# Mutating a nanobody against a Shewanella acyl-CoA thioesterase

An arginine stands on a strand of this acyl-CoA thioesterase from Shewanella, offering a positive charge beside a largely hydrophobic patch. The binder facing it is a nanobody. All structures and effects on binding here are computed, not measured: each outcome reflects how a prediction judges the interface.

Target sequence: MMLVKKSIWHAQVRDYELDSQGIVNNANYLHYFEHARHQALAQDLGITFIHYQQQGIDFVMSEVNIKYAASLYSEDNFRLETIFTVQGRLRIIAEQQIFIDEKLIASAKTTVVCFDRKKGKPVMPKEVLNAIIGLQLAS

Starting nanobody: QVQLQESGGGLVQAGGSLRLSCAASGNTDIIDEIGWYRQAPGKEREFVAAIISELGTVYADSVKGRFTISRDNAKNTVYLQMNSLKPEDTAVYYCASLWEDYWGQGTQVTVSS

The two are predicted to dock like this:
């Protein structure tokens, strides 16, 4: 029914990301998901953390849920798909999936909150909200 | 339904340390996301630090590097460790929920020069 724009990051496993068994260490999946969120915000939404940090607004991760379905090995090429939505007034939800072809490798659901250090409270910057809503409505 | 209670305030000399505690009672889910605020006489209340998750902490620029916020979920308590205290840190310190309007009664911190 409604098409939500996916942001896609293509990457290859690097040897330093492997554990002693030759598979990607589980902690490095957090790094993949984080990098992909930052890339999606910058490239597809026009949002950079530095811009907001200089205004006293931090993007803070409040929760992450990760499911591991399969392993990644040395030099595997994968894609990571990211979708942003808004939950309630103040929470940004990133839903992310890692694939090799059609095979699901891992998925994550991450809750992010923007915090205004000057006001001392969570906020939703209008540019951020409009960017997320604009992707949903433009489809 | 939720009560927040600060403790650990007092008089300390500049350069000293204090640890404030914010204990939650009642429906304690609120302790997950807590902020510390302070108000000096004649000034507006200002943000000090907040904890949104165990790794999600935020600090005012004036206290970064000197203050550390932490949480002990088993005790339903949030702590504010205050090091290298300055006379400018003298204020009543309040803890409050980030999402609801629950506030503690405040604890006095006085830093003498």
């Amino acid at each position: 029914m409604m098409l939500v724009k996916k942001s896609i990051w293509h990457a290859q496993v690097r040897d330093y990301e492997l554990d002693s068994q030759g598979i990607v260490n589980n902690a490095n999946y957090l790094h993949y998901f984080e990098h992909a969120r930052h890339q999606a915000l910058a490239q597809d939404l026009g949002i950079t953390f530095i811009h907001y940090q200089q205004q006293g607004i931090d993007f803070v991760m409040s929760e992450v849920n990760i499911k591991y379905a399969a392993s990644l090995y040395s030099e595997d090429n994968f894609r990571l798909e990211t979708i942003f939505t808004v939950q309630g007034r103040l929470r940004i939800i990133a839903e992310q999936q890692i694939f090799i072809d059609e095979k699901l490798i891992a998925s994550a659901k991450t809750t992010v909150v923007c915090f205004d250090r000057k006001k001392g409270k969570p906020v939703m910057p209008k540019e951020v909200l409009n960017a997320i809503i604009g992707l949903q409505l433009a489809s | 339904q939720v009560q927040l209670q600060e403790s650990g305030g007092g008089l300390v000399q500049a350069g000293g340390s204090l640890r404030l505690s914010c204990a939650a009672s009642g429906n304690t889910d609120i302790i997950d996301e807590i902020g510390w605020y302070r108000q000096a006489p004649g000034k507006e209340r200002e943000f000090v630090a907040a904890i949104i998750s165990e790794l999600g902490t935020v600090y005012a620029d004036s206290v970064k590097g000197r203050f550390t916020i932490s949480r002990d979920n088993a005790k339903n308590t949030v702590y504010l460790q205050m090091n290298s205290l300055k006379p400018e840190d003298t204020a009543v310190y309040y803890c409050a929920s980030l999402w609801e309007d629950y506030w503690g009664q405040g604890t006095q911190v006085t830093v003498s020069s």

Numbering runs sequentially along each chain, without an antibody scheme. The arginine is target R91, which forms a salt bridge with binder E33 in CDR1. CDR2 lies along target strand residues V60 to S62, and CDR3 covers target L90, V113, F115 and P122. The starting design is the initial lead.

## Trial 1: S53->R and Y59->W

In CDR2, binder S53 hydrogen-bonds to the target's M61 backbone and rests on S62, while binder Y59 grazes target R117. Next to the current lead, the variant is predicted to bind worse. It has no reliable pose, so contacts cannot explain the loss. Both mutations are dropped.

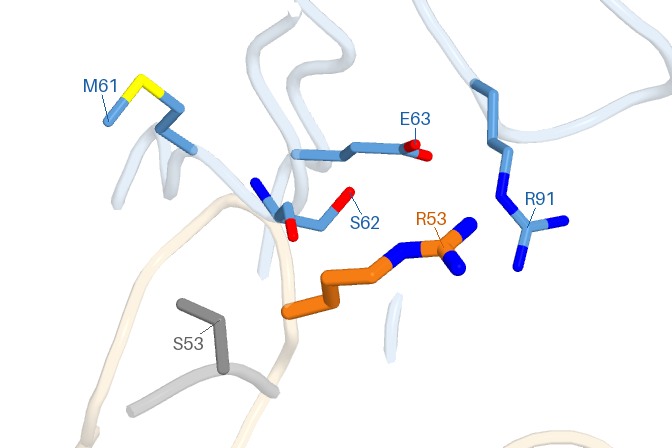
S53->R, overlaid on the earlier pose near target M61, S62, E63 and R91, with the old side chain gray, the new one orange and target residues blue. In every panel, a dashed line is a polar contact in that particular model; only those that persist from model to model count as bonds in the text.

## Trial 2: S53->G and W99->F

Binder S53 again sits against target M61 and S62, and W99 in CDR3 contacts target L90, R91, V113 and P122. The variant's computed affinity comes out ahead, and it becomes the current lead.

F99 keeps the tryptophan's partners. G53 only brushes target S62, but binder E54 and L55 gain backbone hydrogen bonds to that residue, and L55 now leans on target M61. Glycine's flexibility may let CDR2 settle along the strand, though neither mutation is tested alone.

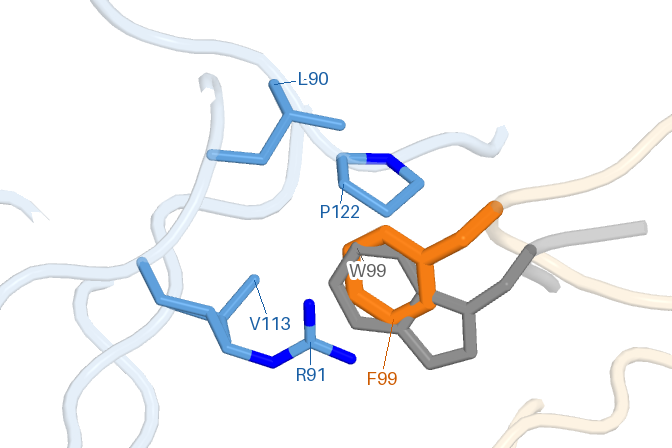
W99->F among target L90, R91, V113 and P122.

## Trial 3: E54->L and L98->Y

Binder E54 in CDR2 pairs its backbone with target S62, and L98 in CDR3 lies on target F115 and P122. Predicted binding is far weaker than the current lead's, and the pair is discarded.

Both replacements keep those contacts, and L54 adds target E63. However, binder E33 loses its bridge to R91, and F99 leaves target V113. The larger tyrosine may displace the neighboring loops.

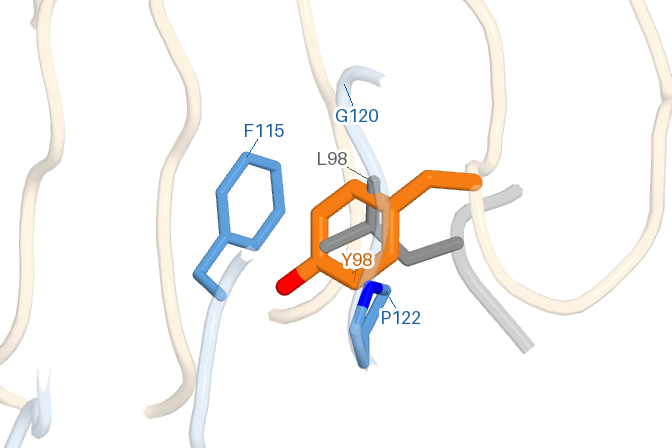
L98->Y beside target F115, G120 and P122.

## Trial 4: G56->T and Y59->W

Binder G56 in CDR2 makes a backbone hydrogen bond with target M61, while Y59 skims target R117. With these mutations, the binder likely ranks below the current lead, which stays.

T56 touches target V60 and still bonds to the M61 backbone, and W59 remains peripheral. Binder L55 loses both its hydrogen bond and its packing with target S62, suggesting that a side chain at 56 disturbs the strand pairing.

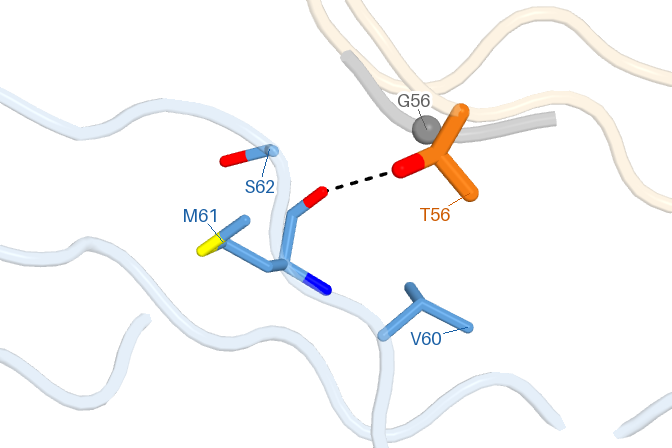
G56->T next to target V60, M61 and S62.

## Trial 5: G53->R and L55->F

Binder G53 has only a glancing contact with target S62. L55 spans target M61 through V64 and bonds to the S62 backbone. In silico, affinity declines relative to the current lead, so neither mutation is kept.

R53 meets S62 and forms a salt bridge with target E63, but also approaches the like-charged R91. F55 keeps the backbone bond while losing M61. Repulsion or poorer packing could outweigh the new bridge.

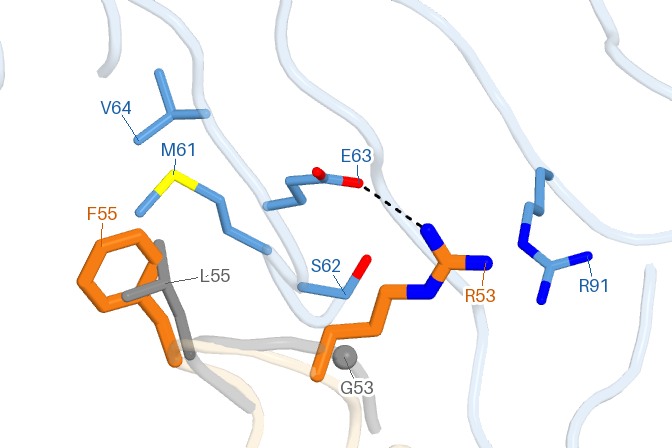
L55->F and G53->R near target M61, S62, E63, V64 and R91.

## Trial 6: D29->S and F99->W

Binder D29 in CDR1 has no steady partner, and F99 sits among target L90, R91, V113 and P122. The variant is predicted to bind about as well as the current lead, which is retained.

S29 also makes no lasting contact, and W99 touches the same patch except V113. Either aromatic seems acceptable, which points tentatively to S53->G as the source of the gain in trial 2.

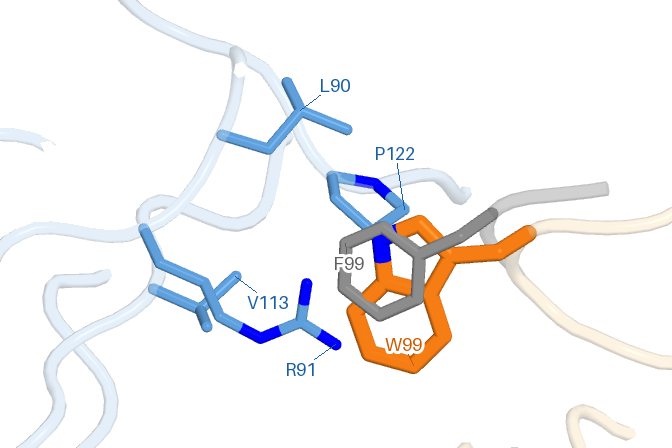
F99->W among target L90, R91, V113 and P122.

## Trial 7: E54->Y and L98->R

Binder E54 bonds to the target's S62 backbone, and L98 covers target F115 and P122. Modelled affinity comes out behind the current lead's, and both mutations are set aside.

R98 leaves that hydrophobic surface for target K121, a like charge. Binder Y54 and L55 lack the backbone bonds to S62, and binder D32 replaces E33 as the partner of R91. The loss probably reflects disruption at both loops.

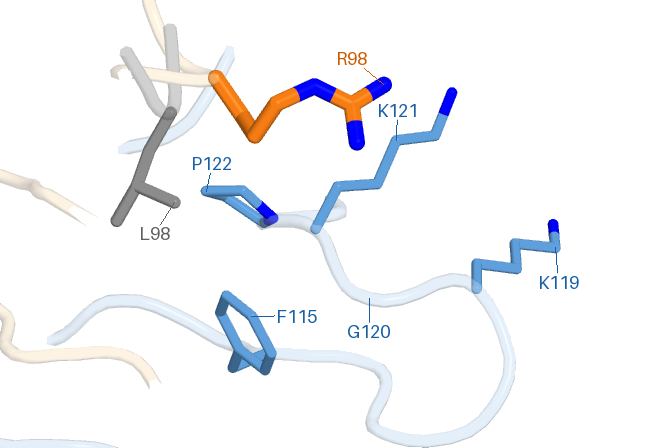
L98->R near target F115, K119, G120, K121 and P122.

## Trial 8: I30->V and I52->F

Binder I30 in CDR1 makes no stable contact, whereas I52 in CDR2 nestles against target V60, V113 and F115. Computed binding is weaker than the current lead's, so the lead is unchanged.

V30 still has no partner. F52 keeps the isoleucine's contacts and adds target S62, but binder L55 loses its backbone bond there. The ring may be too bulky beside the strand.

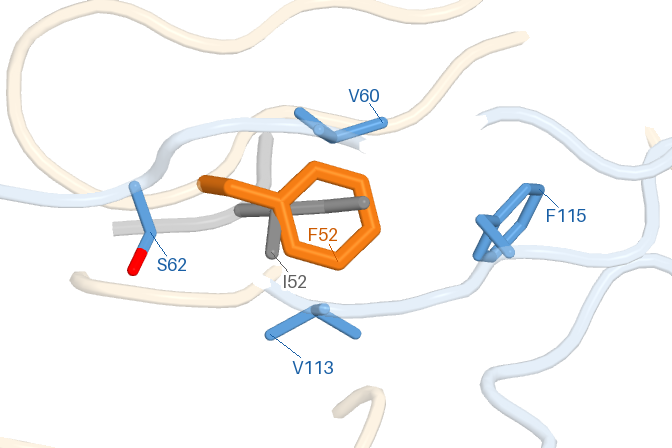
I52->F against target V60, S62, V113 and F115.

## Trial 9: E33->L and G56->K

Binder E33 bridges to target R91, and G56 pairs with the target's M61 backbone. This variant likely ranks far below the current lead and is dropped.

No dependable pose emerges. Leucine cannot form the salt bridge and lysine may crowd the strand, but their effects cannot be separated.

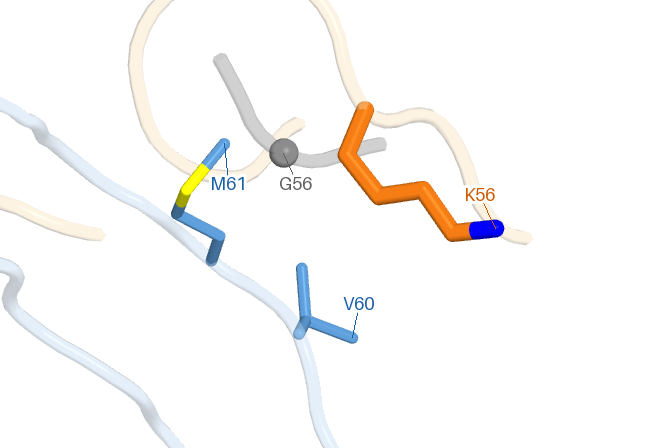
G56->K by target V60 and M61.

## Trial 10: A50->L and I52->V

In CDR2, binder A50 touches target F115, and I52 contacts target V60, V113 and F115. In silico, affinity falls steeply from the current lead's, and neither mutation carries forward.

The pose is too uncertain to interpret. Enlarging one side chain while shrinking its neighbor may spoil the fit around F115.

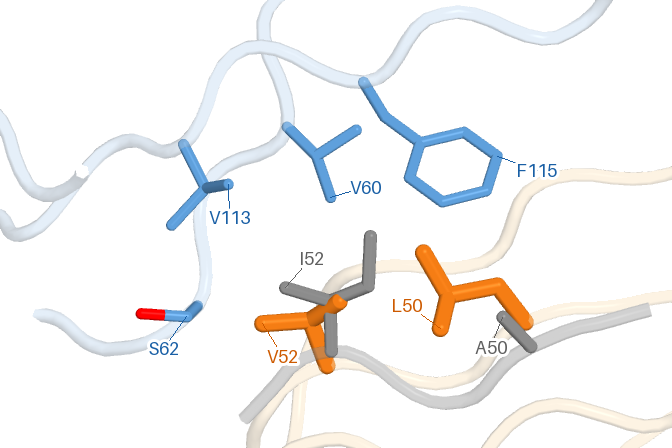
I52->V and A50->L near target V60, S62, V113 and F115.

## Trial 11: E33->K and G56->R

Binder E33 supplies the counter-charge to target R91, while G56 lies backbone to backbone with target M61. The variant is predicted to bind far worse than the current lead and is discarded.

Its placement is unresolved. Lysine would plausibly repel R91, and arginine adds considerable bulk where glycine has none.

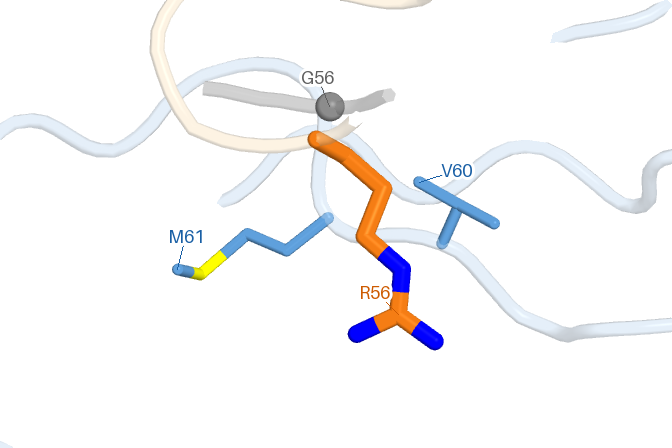
G56->R by target V60 and M61.

## Trial 12: E33->D and T57->I

Binder E33 holds the salt bridge to target R91, and T57 in CDR2 lightly touches target V60. Predicted affinity comes out ahead, making this variant the current lead.

D33 preserves the bridge, and I57 still only grazes V60. The shorter acid might hold the arginine with less flexibility, but the contacts do not explain the gain or assign it to either mutation.

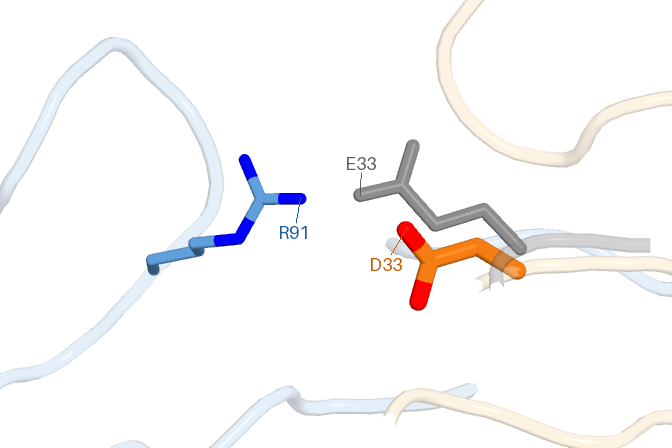
E33->D facing target R91.

## Trial 13: D33->T and G53->N

Binder D33 pairs with target R91, and G53 just brushes target S62. Modelled binding is weaker than the current lead's, and the pair is not kept.

T33 has no steady contact. N53 lies against target S62 and E63, while binder I52 shifts toward S62 and away from V60 and V113. Both the missing bridge and the displaced isoleucine could contribute.

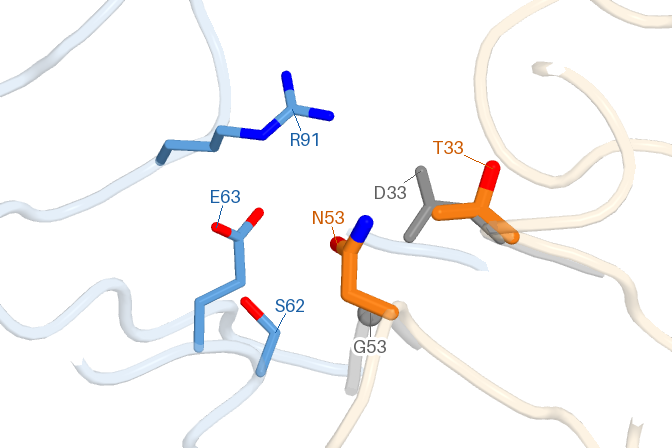
G53->N and D33->T near target S62, E63 and R91.

## Trial 14: D33->L and F99->L

Binder D33 bridges to target R91, and F99 covers target L90, R91, V113 and P122. With these mutations, the binder likely ranks far below the current lead, which stands.

L33 only skims R91, and L99 makes faint contact with target R89 and L90. Losing both the charge pair and the aromatic packing probably leaves this side of the site poorly anchored.

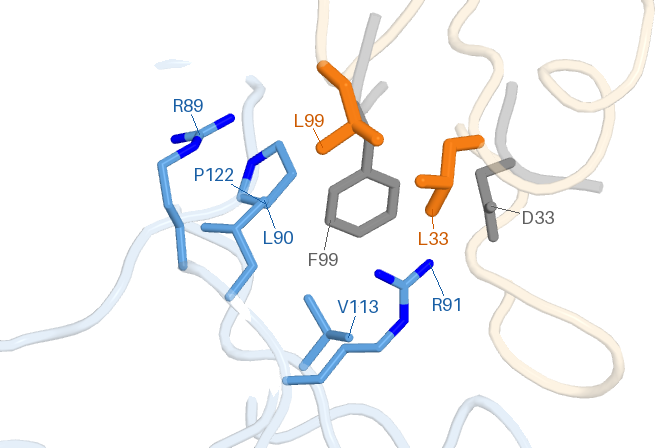
F99->L and D33->L near target R89, L90, R91, V113 and P122.

## Trial 15: G56->L and F99->I

Binder G56 bonds to the target's M61 backbone, and F99 rests on target L90, R91, V113 and P122. In silico, affinity drops sharply relative to the current lead, and both mutations are dropped.

No trustworthy pose is found. The result fits the earlier losses with a side chain at 56 or no ring at 99, without isolating either.

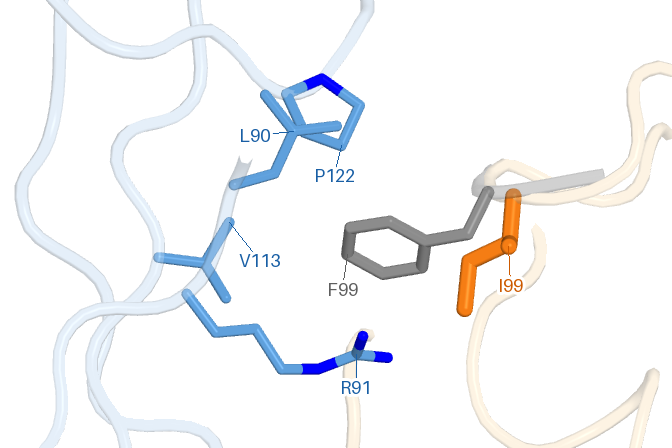
F99->I, overlaid on the earlier pose among target L90, R91, V113 and P122.

## What this target wants from a binder

The best design comes from trial 12 and carries E33->D, S53->G, T57->I and W99->F. It is predicted to bind far better than the starting nanobody, with moderate confidence in the interface.

Final sequence: QVQLQESGGGLVQAGGSLRLSCAASGNTDIIDDIGWYRQAPGKEREFVAAIIGELGIVYADSVKGRFTISRDNAKNTVYLQMNSLKPEDTAVYYCASLFEDYWGQGTQVTVSS

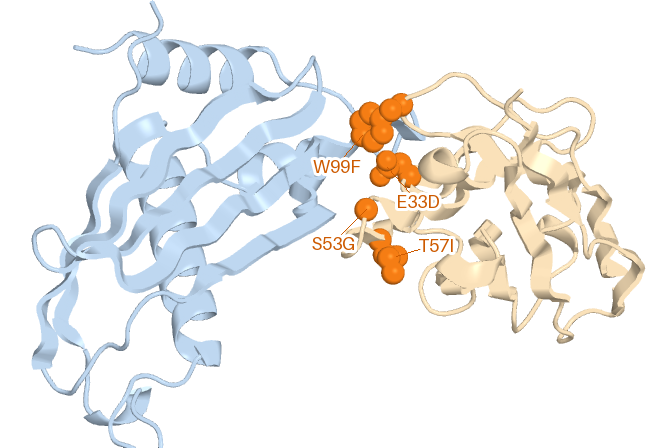
The final complex, with the target pale blue, the binder pale orange and side chains that differ from the start as orange spheres.

Because every trial pairs mutations, single-position preferences are inferences. The predictions favor an acid at binder 33 facing target R91, and an aromatic, F or W, at binder 99 over target L90, R91 and P122. They favor glycines at binder 53 and 56, with the backbone from 54 to 56 pairing with target M61 and S62. Binder A50, I52, L55 and L98 supply compact hydrophobic packing.

Binder Y37, F47, V58 and D61 are never varied. Together they contact target F115, R117 and G120, including a salt bridge from D61 to R117.

The predictions disfavor removing the charge at binder 33, placing bulky side chains at 53 or 56, enlarging 50, 52 or 98, and replacing the ring at 99 with an aliphatic group. Positive charges near target R91 or K121 also appear unhelpful, and new contacts do not seem to compensate for broken strand pairing.